Mutating a minibinder against a PTS EIIA domain

A histidine on a β-strand is the landmark of this site, with loops and helices gathered around it. It belongs to the target, a PTS EIIA type-2 domain-containing protein from a Lentisphaerota bacterium, of which the sequence here may be a single domain. Every structure and effect below is predicted, and none is measured.

The target sequence: MDACRVLTERCLVRFDPAGDDLYAVIETLADAAVATGLLPQAGRDEAVQAVLKREQSGSTVMPDGIAFPHGRTGVVSQLAAVLGVFRHGHGTAEPASGSPVWLVALIFVPIDAAGNGHIHFLARLSQRLIKPDVLACLRAATREEEVLAALCA

The starting binder, 90 residues long: MDKKLVLQLTRADFKALMAALIAASEESGDEELTEEKIAKALKKMIEENREKIRRLVKKADKESRERVLSIMKDDLPPAVYEEFKRTFFN

This is the structural model for those sequences.
Amino acid sequence: MDACRVLTERCLVRFDPAGDDLYAVIETLADAAVATGLLPQAGRDEAVQAVLKREQSGSTVMPDGIAFPHGRTGVVSQLAAVLGVFRHGHGTAEPASGSPVWLVALIFVPIDAAGNGHIHFLARLSQRLIKPDVLACLRAATREEEVLAALCA
Amino acid sequence: MDKKLVLQLTRADFKALMAALIAASEESGDEELTEEKIAKALKKMIEENREKIRRLVKKADKESRERVLSIMKDDLPPAVYEEFKRTFFN
């Protein structure tokens, strides 16, 4: 699946999501996905557990404070993403290390994907998120479309 | 199970994965990454770390090896995963 198509059709953005740590923020973002219909409520706990299990097995938090929590789940038939952007304060933190996190890219990966869908999406995000002007845009953004446009451009 | 060793393998794996994706993205410039370009970059990353991976896997107990394989299966394209498994866990 094309990464820009995922960003425009299967992604939502939340600013300053609530939660005491990264794991709680992941749950908050998943609840936002349920509220908008991106993730079915009946599968929410299963999808969250797949992501948390993967994160706890080997953290996806990078030194620049961007985390890519992801998990394969049968709850979704297409890749879905929720971006948590912390515009104020210090953001959240990875519980085991205290590593700071200001951007969370939560990704639900369908089990029957061709095996490459989340890797292609991660590659697109990586390409954009190494650019200082893109990061500045994300830090200044006040609307979802600004975030998605900066990552898709 | 040696939690420290599993953490070393999985943290190094994700950091190396992201570095490989960034490198592939930079080589493609404005062009969209193909699955072939991504797989090539991931195989190169694995090869560049071959001796480090081999040493860590050799020290790992059975439970740690199974956990590492499960994570790699989730993160890597299937063909890359199968080559990784054959190379280091055979």
């Amino acid at each position: 699946m094309d990464a820009c198509r995922v960003l425009t059709e299967r992604c939502l953005v939340r600013f300053d999501p609530a939660g005491d740590d990264l794991y709680a923020v992941i749950e908050t973002l998943a609840d936002a996905a349920v509220a908008t219909g991106l993730l079915p409520q009946a599968g929410r706990d299963e999808a969250v557990q797949a992501v948390l299990k993967r994160e706890q097995s080997g953290s996806t938090v990078m030194p620049d404070g961007i985390a890519f929590p992801h998990g394969r789940t049968g709850v979704v038939s297409q890749l879905a993403a929720v971006l948590g952007v912390f515009r104020h304060g210090h953001g959240t933190a990875e519980p085991a290390s205290g590593s700071p996190v200001w951007l969370v890219a939560l990704i639900f990966v369908p089990i029957d994907a061709a095996g490459n869908g989340h890797i292609h999406f991660l590659a697109r995000l990586s390409q954009r998120l190494i650019k200082p002007d893109v990061l500045a845009c994300l830090r200044a953004a006040t609307r979802e479309e600004e975030v998605l446009a900066a990552l898709c451009a | 199970m040696d939690k420290k060793l599993v953490l070393q393998l999985t943290r190094a794996d994700f950091k190396a994965l992201m570095a490989a994706l960034i490198a592939a993205s930079e080589e493609s410039g404005d062009e969209e990454l193909t699955e072939e370009k991504i797989a090539k970059a991931l195989k190169k990353m694995i090869e560049e770390n071959r001796e480090k991976i081999r040493r860590l896997v050799k020290k790992a107990d059975k439970e740690s090896r199974e956990r590492v394989l499960s994570i790699m299966k989730d993160d890597l394209p299937p063909a890359v995963y199968e080559e990784f498994k054959r190379t280091f866990f055979n």

The landmark is the target's His70. The binder's first helix lies across it, with Phe14 against the ring, and Asp75 from its third helix hydrogen-bonds to it. Each round makes one mutation in the baseline, the best design so far, and compares the two.

The first round makes K85E in the binder's fourth helix, where Lys85 has no lasting contact with the target. With this mutation, the binder likely ranks alongside the baseline, which stays. The glutamate finds no partner either, so the reversed charge probably goes unnoticed.

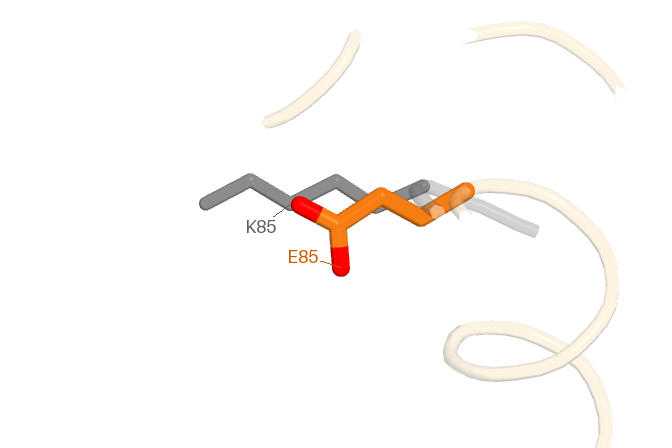
K85E in the close-up colours (old side chain gray, new orange, target residues blue), with no target residue near enough to draw. Dashes in these pictures mark polar contacts in a single prediction; the text follows the consensus of the predictions, so the two can differ.

R67V changes an arginine in the binder's third helix that grazes the target's Ser57. As far as predicted binding goes, it is neutral, and it is not kept. Valine loses that touch, and the binder's Glu26 leaves the target's Ile130, suggesting that neither contact matters much here.

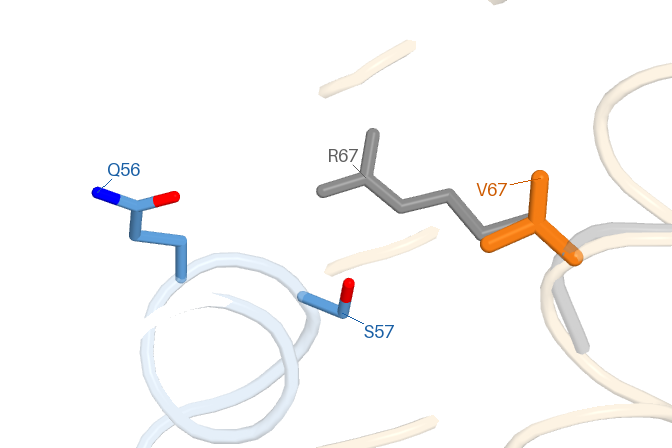
R67V with the target's Gln56 and Ser57.

Next is T10I, in the first helix, where the binder's Thr10 hydrogen-bonds to the backbone of the target's Ser57. Predicted affinity is maintained, and threonine stays. Isoleucine has no hydroxyl to offer and only brushes the target's Ser57 and Gly58, so this hydrogen bond appears dispensable.

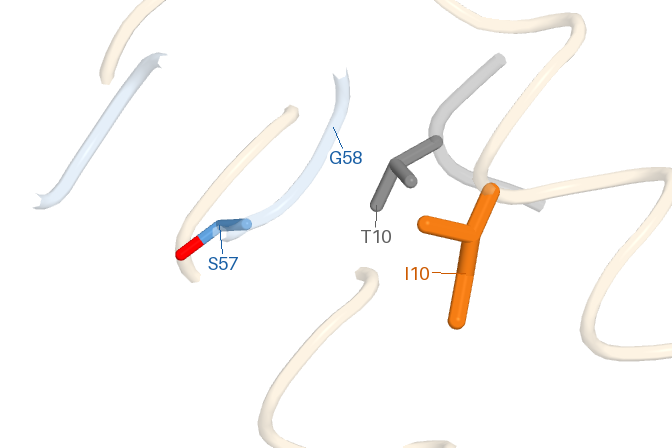
T10I with the target's Ser57 and Gly58.

M45E alters the binder's second helix, at a methionine that makes no consistent contact with the target. If it is made, binding is likely to be far better, and it enters the baseline. Yet Glu45 does not engage the target either. Elsewhere, the binder's Thr10 trades its hydrogen bond for packing against the target's Ser57 and Gly58, and its Glu26 leaves the target's Ile130. These small shifts do not explain so large a gain, which may arise within the binder's own fold.

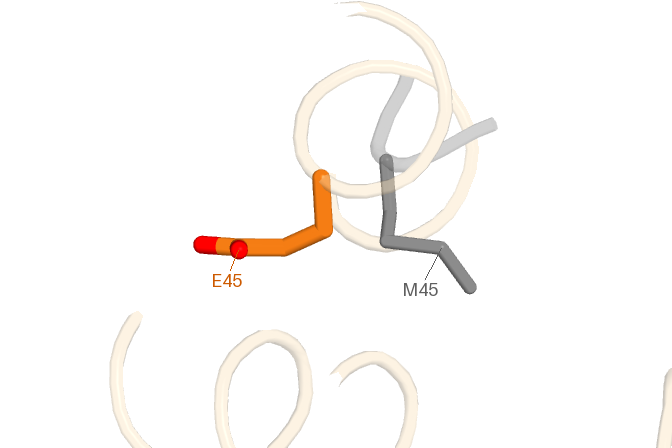
M45E, with no target residue near enough to draw.

D74E lengthens an acidic side chain in the third helix. The binder's Asp74 forms a salt bridge with the target's Arg72 and backbone hydrogen bonds with Arg72 and His118. With this mutation, the binder likely ranks below the baseline, so aspartate stays. Glutamate keeps the backbone bonds but merely rests against the arginine. The extra methylene probably carries the carboxylate out of position for the salt bridge.

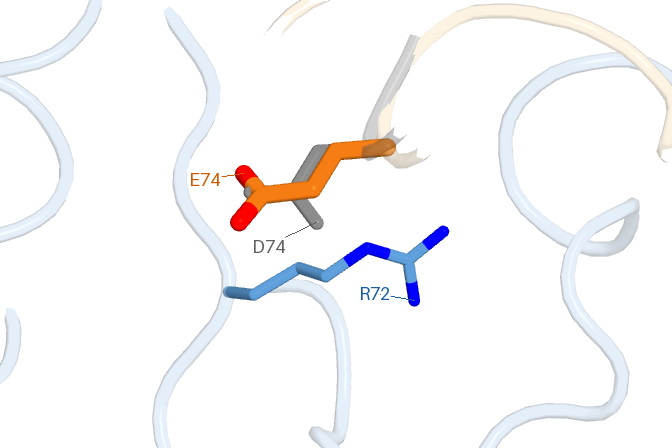
D74E with the target's Arg72.

L33I falls in the loop after the binder's first helix, where Leu33 sits against the target's Ala123. For predicted binding it is neutral, and the baseline is unchanged. Isoleucine covers the same alanine, so this small nonpolar contact seems indifferent to where the side chain branches.

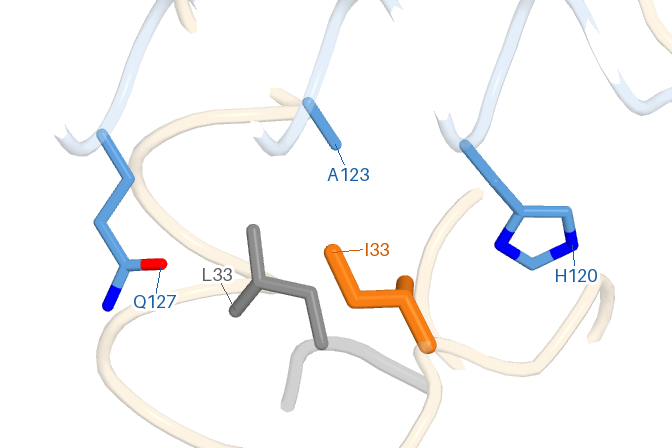
L33I with the target's His120, Ala123 and Gln127.

M18D puts a charge in the first helix, where the binder's Met18 lies against the target's Met62 and Phe68. Modelled affinity is maintained, and methionine is retained. Aspartate still reaches Met62, but loses Phe68 and sits near the like charge of the target's Asp64. The binder's Asp74 also loses its salt bridge. New packing by the binder's Lys15, Asp75 and Pro77 may compensate, though the contacts do not fully explain the tolerance.

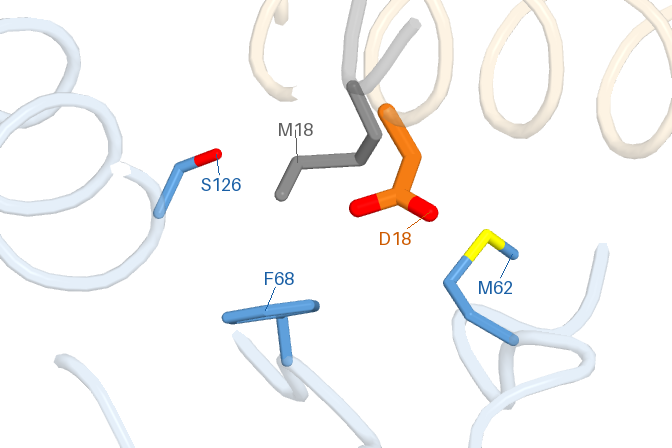
M18D with the target's Met62, Phe68 and Ser126.

L7R comes near the start of the first helix, where the binder's Leu7 touches the target's Ser57. If it is made, binding is likely to be better, and it joins M45E in the baseline. Arginine extends along the target's Gln56, Ser57 and Gly58, and the binder's Thr10 regains its hydrogen bond to the Ser57 backbone. No salt bridge appears, so the benefit plausibly comes from a long, polar-tipped side chain covering more of a polar surface.

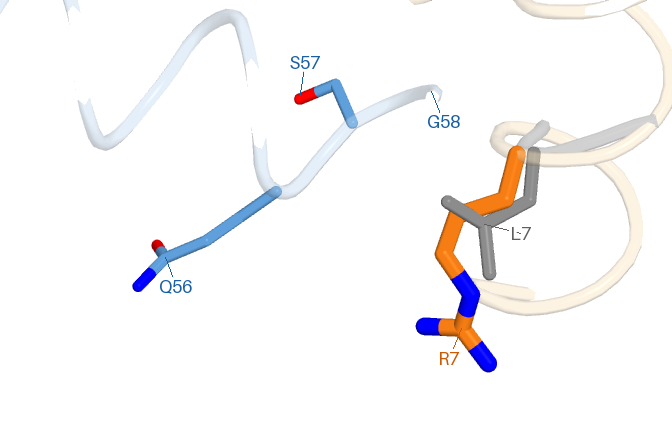
L7R with the target's Gln56, Ser57 and Gly58.

One helical turn along, R11Y replaces a binder arginine that hydrogen-bonds to the backbone of the target's Ser59 and Val61. With tyrosine, the binder likely ranks level with the baseline, and arginine stays. The ring leans on the target's Ser59 and Met62, apparently making up in packing what it gives up in hydrogen bonds.

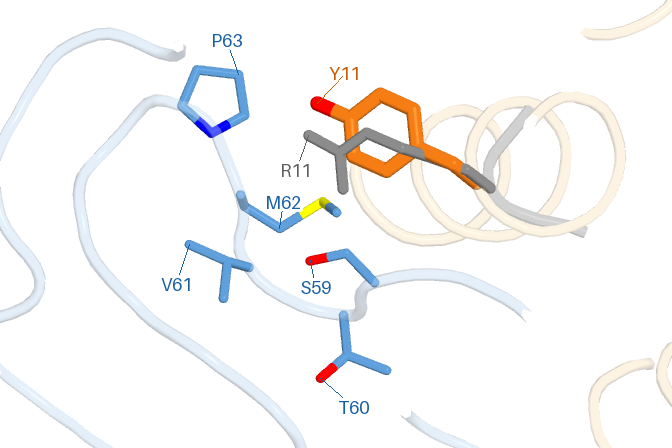
R11Y with the target's loop from Ser59 to Pro63.

E35D shortens a side chain in the second helix. In the current baseline, the binder's Glu35 rests against the target's His120. As far as predicted binding goes, the mutation is beneficial, and it is carried forward. Aspartate hydrogen-bonds to both Asn116 and His120 of the target, probably because the shorter chain holds its carboxylate at a suitable distance from each.

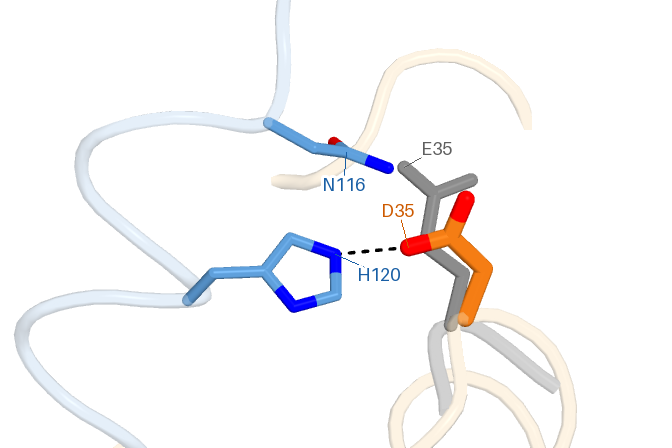
E35D with the target's Asn116 and His120.

F14W enlarges the binder's ring in the middle of the site, where Phe14 nestles among the target's Thr60, Met62, Phe68 and His70. Computed affinity is maintained, and phenylalanine stays. Tryptophan adds a hydrogen bond to the target's Thr60 backbone and reaches its Leu122, but gives up Met62, as does the binder's Lys15. Gains and losses seem to cancel.

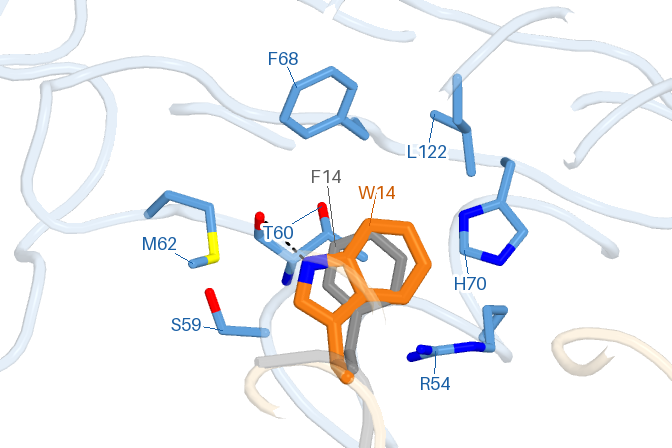
F14W with target residues including Thr60, Met62, Phe68, His70 and Leu122.

L21K changes the first helix where the binder's Leu21 meets the target's Leu122 and Ala123. If it is made, binding is likely to be far poorer, so it is discarded. Lysine touches the target's Ile119 and Ala123 but leaves Leu122, and further along the helix the binder's Thr10 and Arg11 lose contacts. A charge on this nonpolar patch probably sheds water without finding a partner, and may unsettle the whole helix.

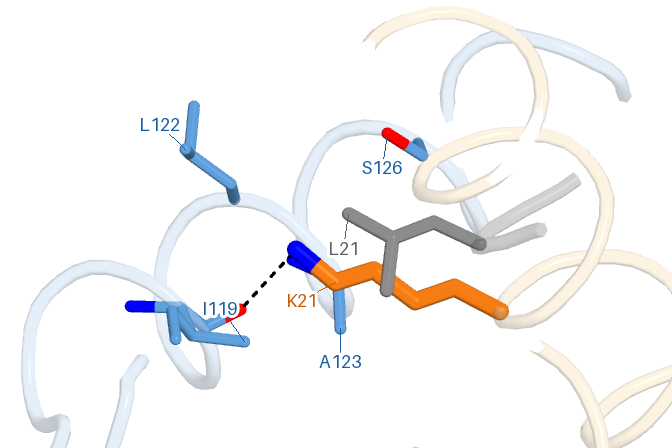
L21K with the target's Ile119, Leu122, Ala123 and Ser126.

D30A trims a residue in the binder's loop, where Asp30 forms a salt bridge with the target's Lys131. With alanine, the binder likely ranks below the baseline, which stands. The methyl group only skims the target's Gln127. No other contact changes, making the missing charge pair the likely cause.

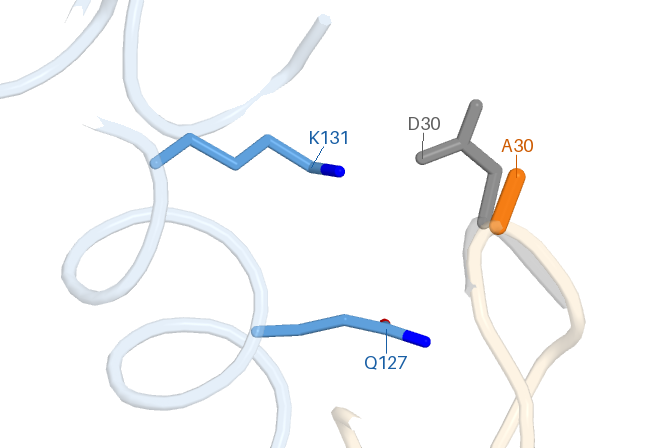
D30A with the target's Gln127 and Lys131.

P78S sits at the start of the binder's fourth helix, where Pro78 lightly touches the target's Gly115 and Asn116. Its predicted effect on binding is neutral, and it is not adopted. Serine keeps a faint contact with Asn116, and this fringe position seems to contribute little either way.

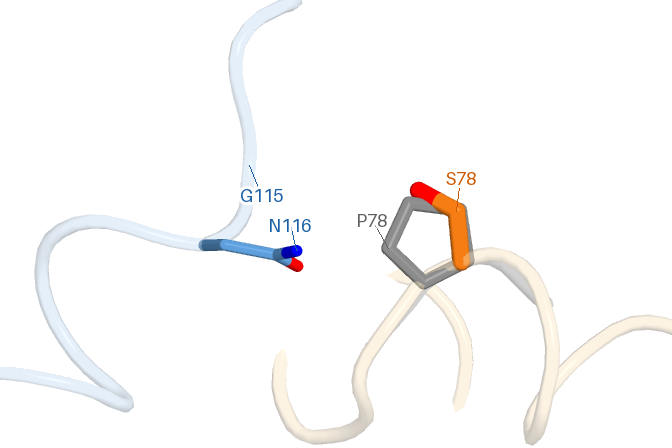
P78S with the target's Gly115 and Asn116.

D35Q revisits the binder's Asp35, hydrogen-bonded to the target's Asn116 and His120. Predicted affinity worsens, and aspartate stays. Glutamine keeps the bond to Asn116 but loses His120, while the binder's Lys15, Leu17 and Asp75 each give up a contact. Glutamate is just as long as glutamine and also trails aspartate, so length is a likely factor, though the lost charge may matter too.

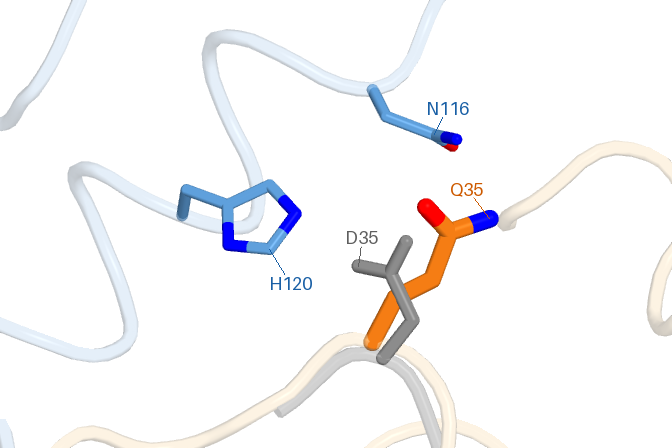
D35Q with the target's Asn116 and His120.

L21F returns to the binder's Leu21, against the target's Leu122 and Ala123. If it is made, binding is likely to be poorer, so leucine remains. The ring keeps both contacts and adds the target's Ile119 and Ser126, but the binder's Leu17 comes off Ile119 and its Asp75 loses a backbone hydrogen bond to the target's His118. Phenylalanine may wedge the surfaces apart. Taken with the lysine result, this suggests that size matters here as well as nonpolar character.

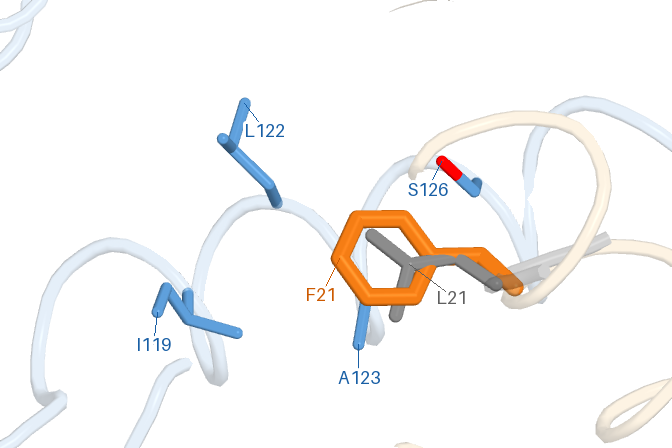
L21F with the target's Ile119, Leu122, Ala123 and Ser126.

V6Y alters the start of the first helix, where the binder's Val6 just reaches the target's Ser57. With tyrosine, the binder likely ranks far below the baseline, and the mutation is dropped. The new side chain presses on Ser57 and hydrogen-bonds to it, while the binder's Arg67 loses its own bond to that serine. The Leu17 and Asp75 contacts lost with L21F disappear again. The bulky ring may shift how the binder sits, although these changes only partly account for the size of the drop.

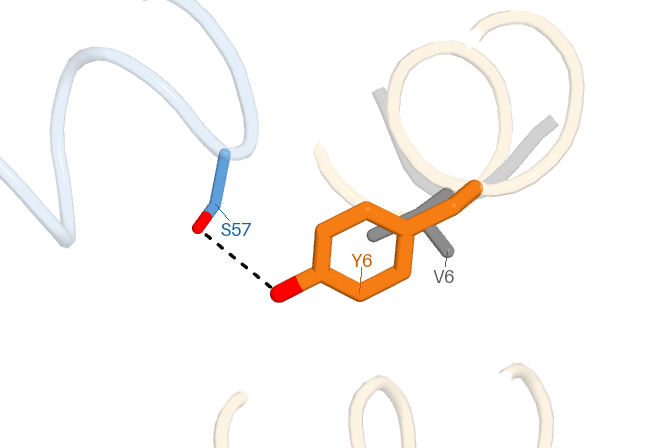
V6Y with the target's Ser57.

S25R lies near the other end of that helix, where the binder's Ser25 sits against the target's Gln127. For predicted binding it is detrimental, and serine stays. Arginine still touches Gln127, but the binder's Gly29 and Glu31 lose their backbone hydrogen bonds to it, and Asp30 loses its salt bridge to the target's Lys131. The long, positive side chain probably displaces the binder's loop.

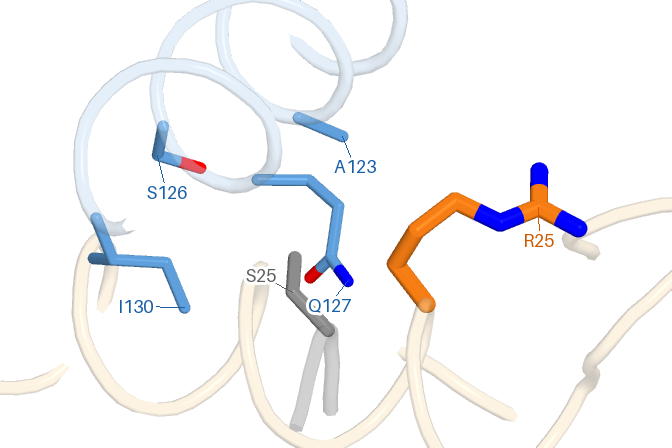
S25R with the target's Ala123, Ser126, Gln127 and Ile130.

The best design overall carries L7R+E35D+M45E. It is predicted to bind far better than the starting design, and its interface is modelled with confidence.

The final sequence: MDKKLVRQLTRADFKALMAALIAASEESGDEELTDEKIAKALKKEIEENREKIRRLVKKADKESRERVLSIMKDDLPPAVYEEFKRTFFN

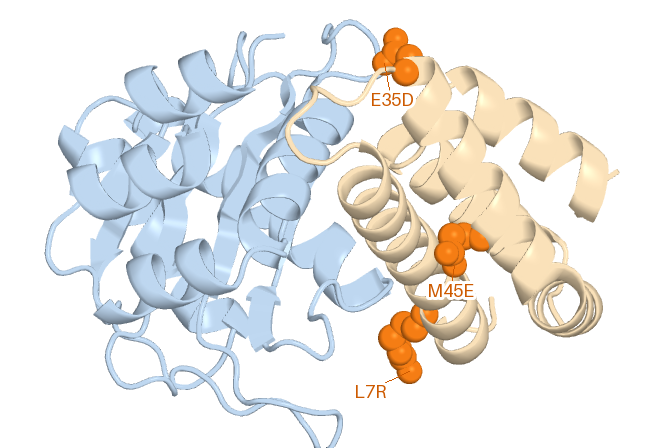
The final complex, with the target pale blue, the binder pale orange and the side chains that differ from the start as orange spheres.

The predictions favor a binder with a nonpolar centre and closely fitted polar contacts around it. At binder position 14, either phenylalanine or tryptophan suits the pocket by the target's Phe68 and His70. Position 21 is more demanding, preferring leucine against the target's Leu122 and Ala123 to either a charge or a ring.

Around that centre, the predictions favor aspartate at binder position 30 for the target's Lys131, at 35 for its Asn116 and His120, and at 74 for its Arg72. Arginine at binder position 7 suits the target's stretch from Gln56 to Gly58, and glutamate at 45 is favored for reasons the contacts leave open. Binder positions 10, 11, 18, 33, 67, 78 and 85 tolerate the substitutions tried.

The changes to avoid, by these predictions, are longer side chains at binder positions 35 and 74, removal of the acid at 30, and bulk at 6, 21 or 25, where a residue can hold or even add contacts of its own while costing those of other residues.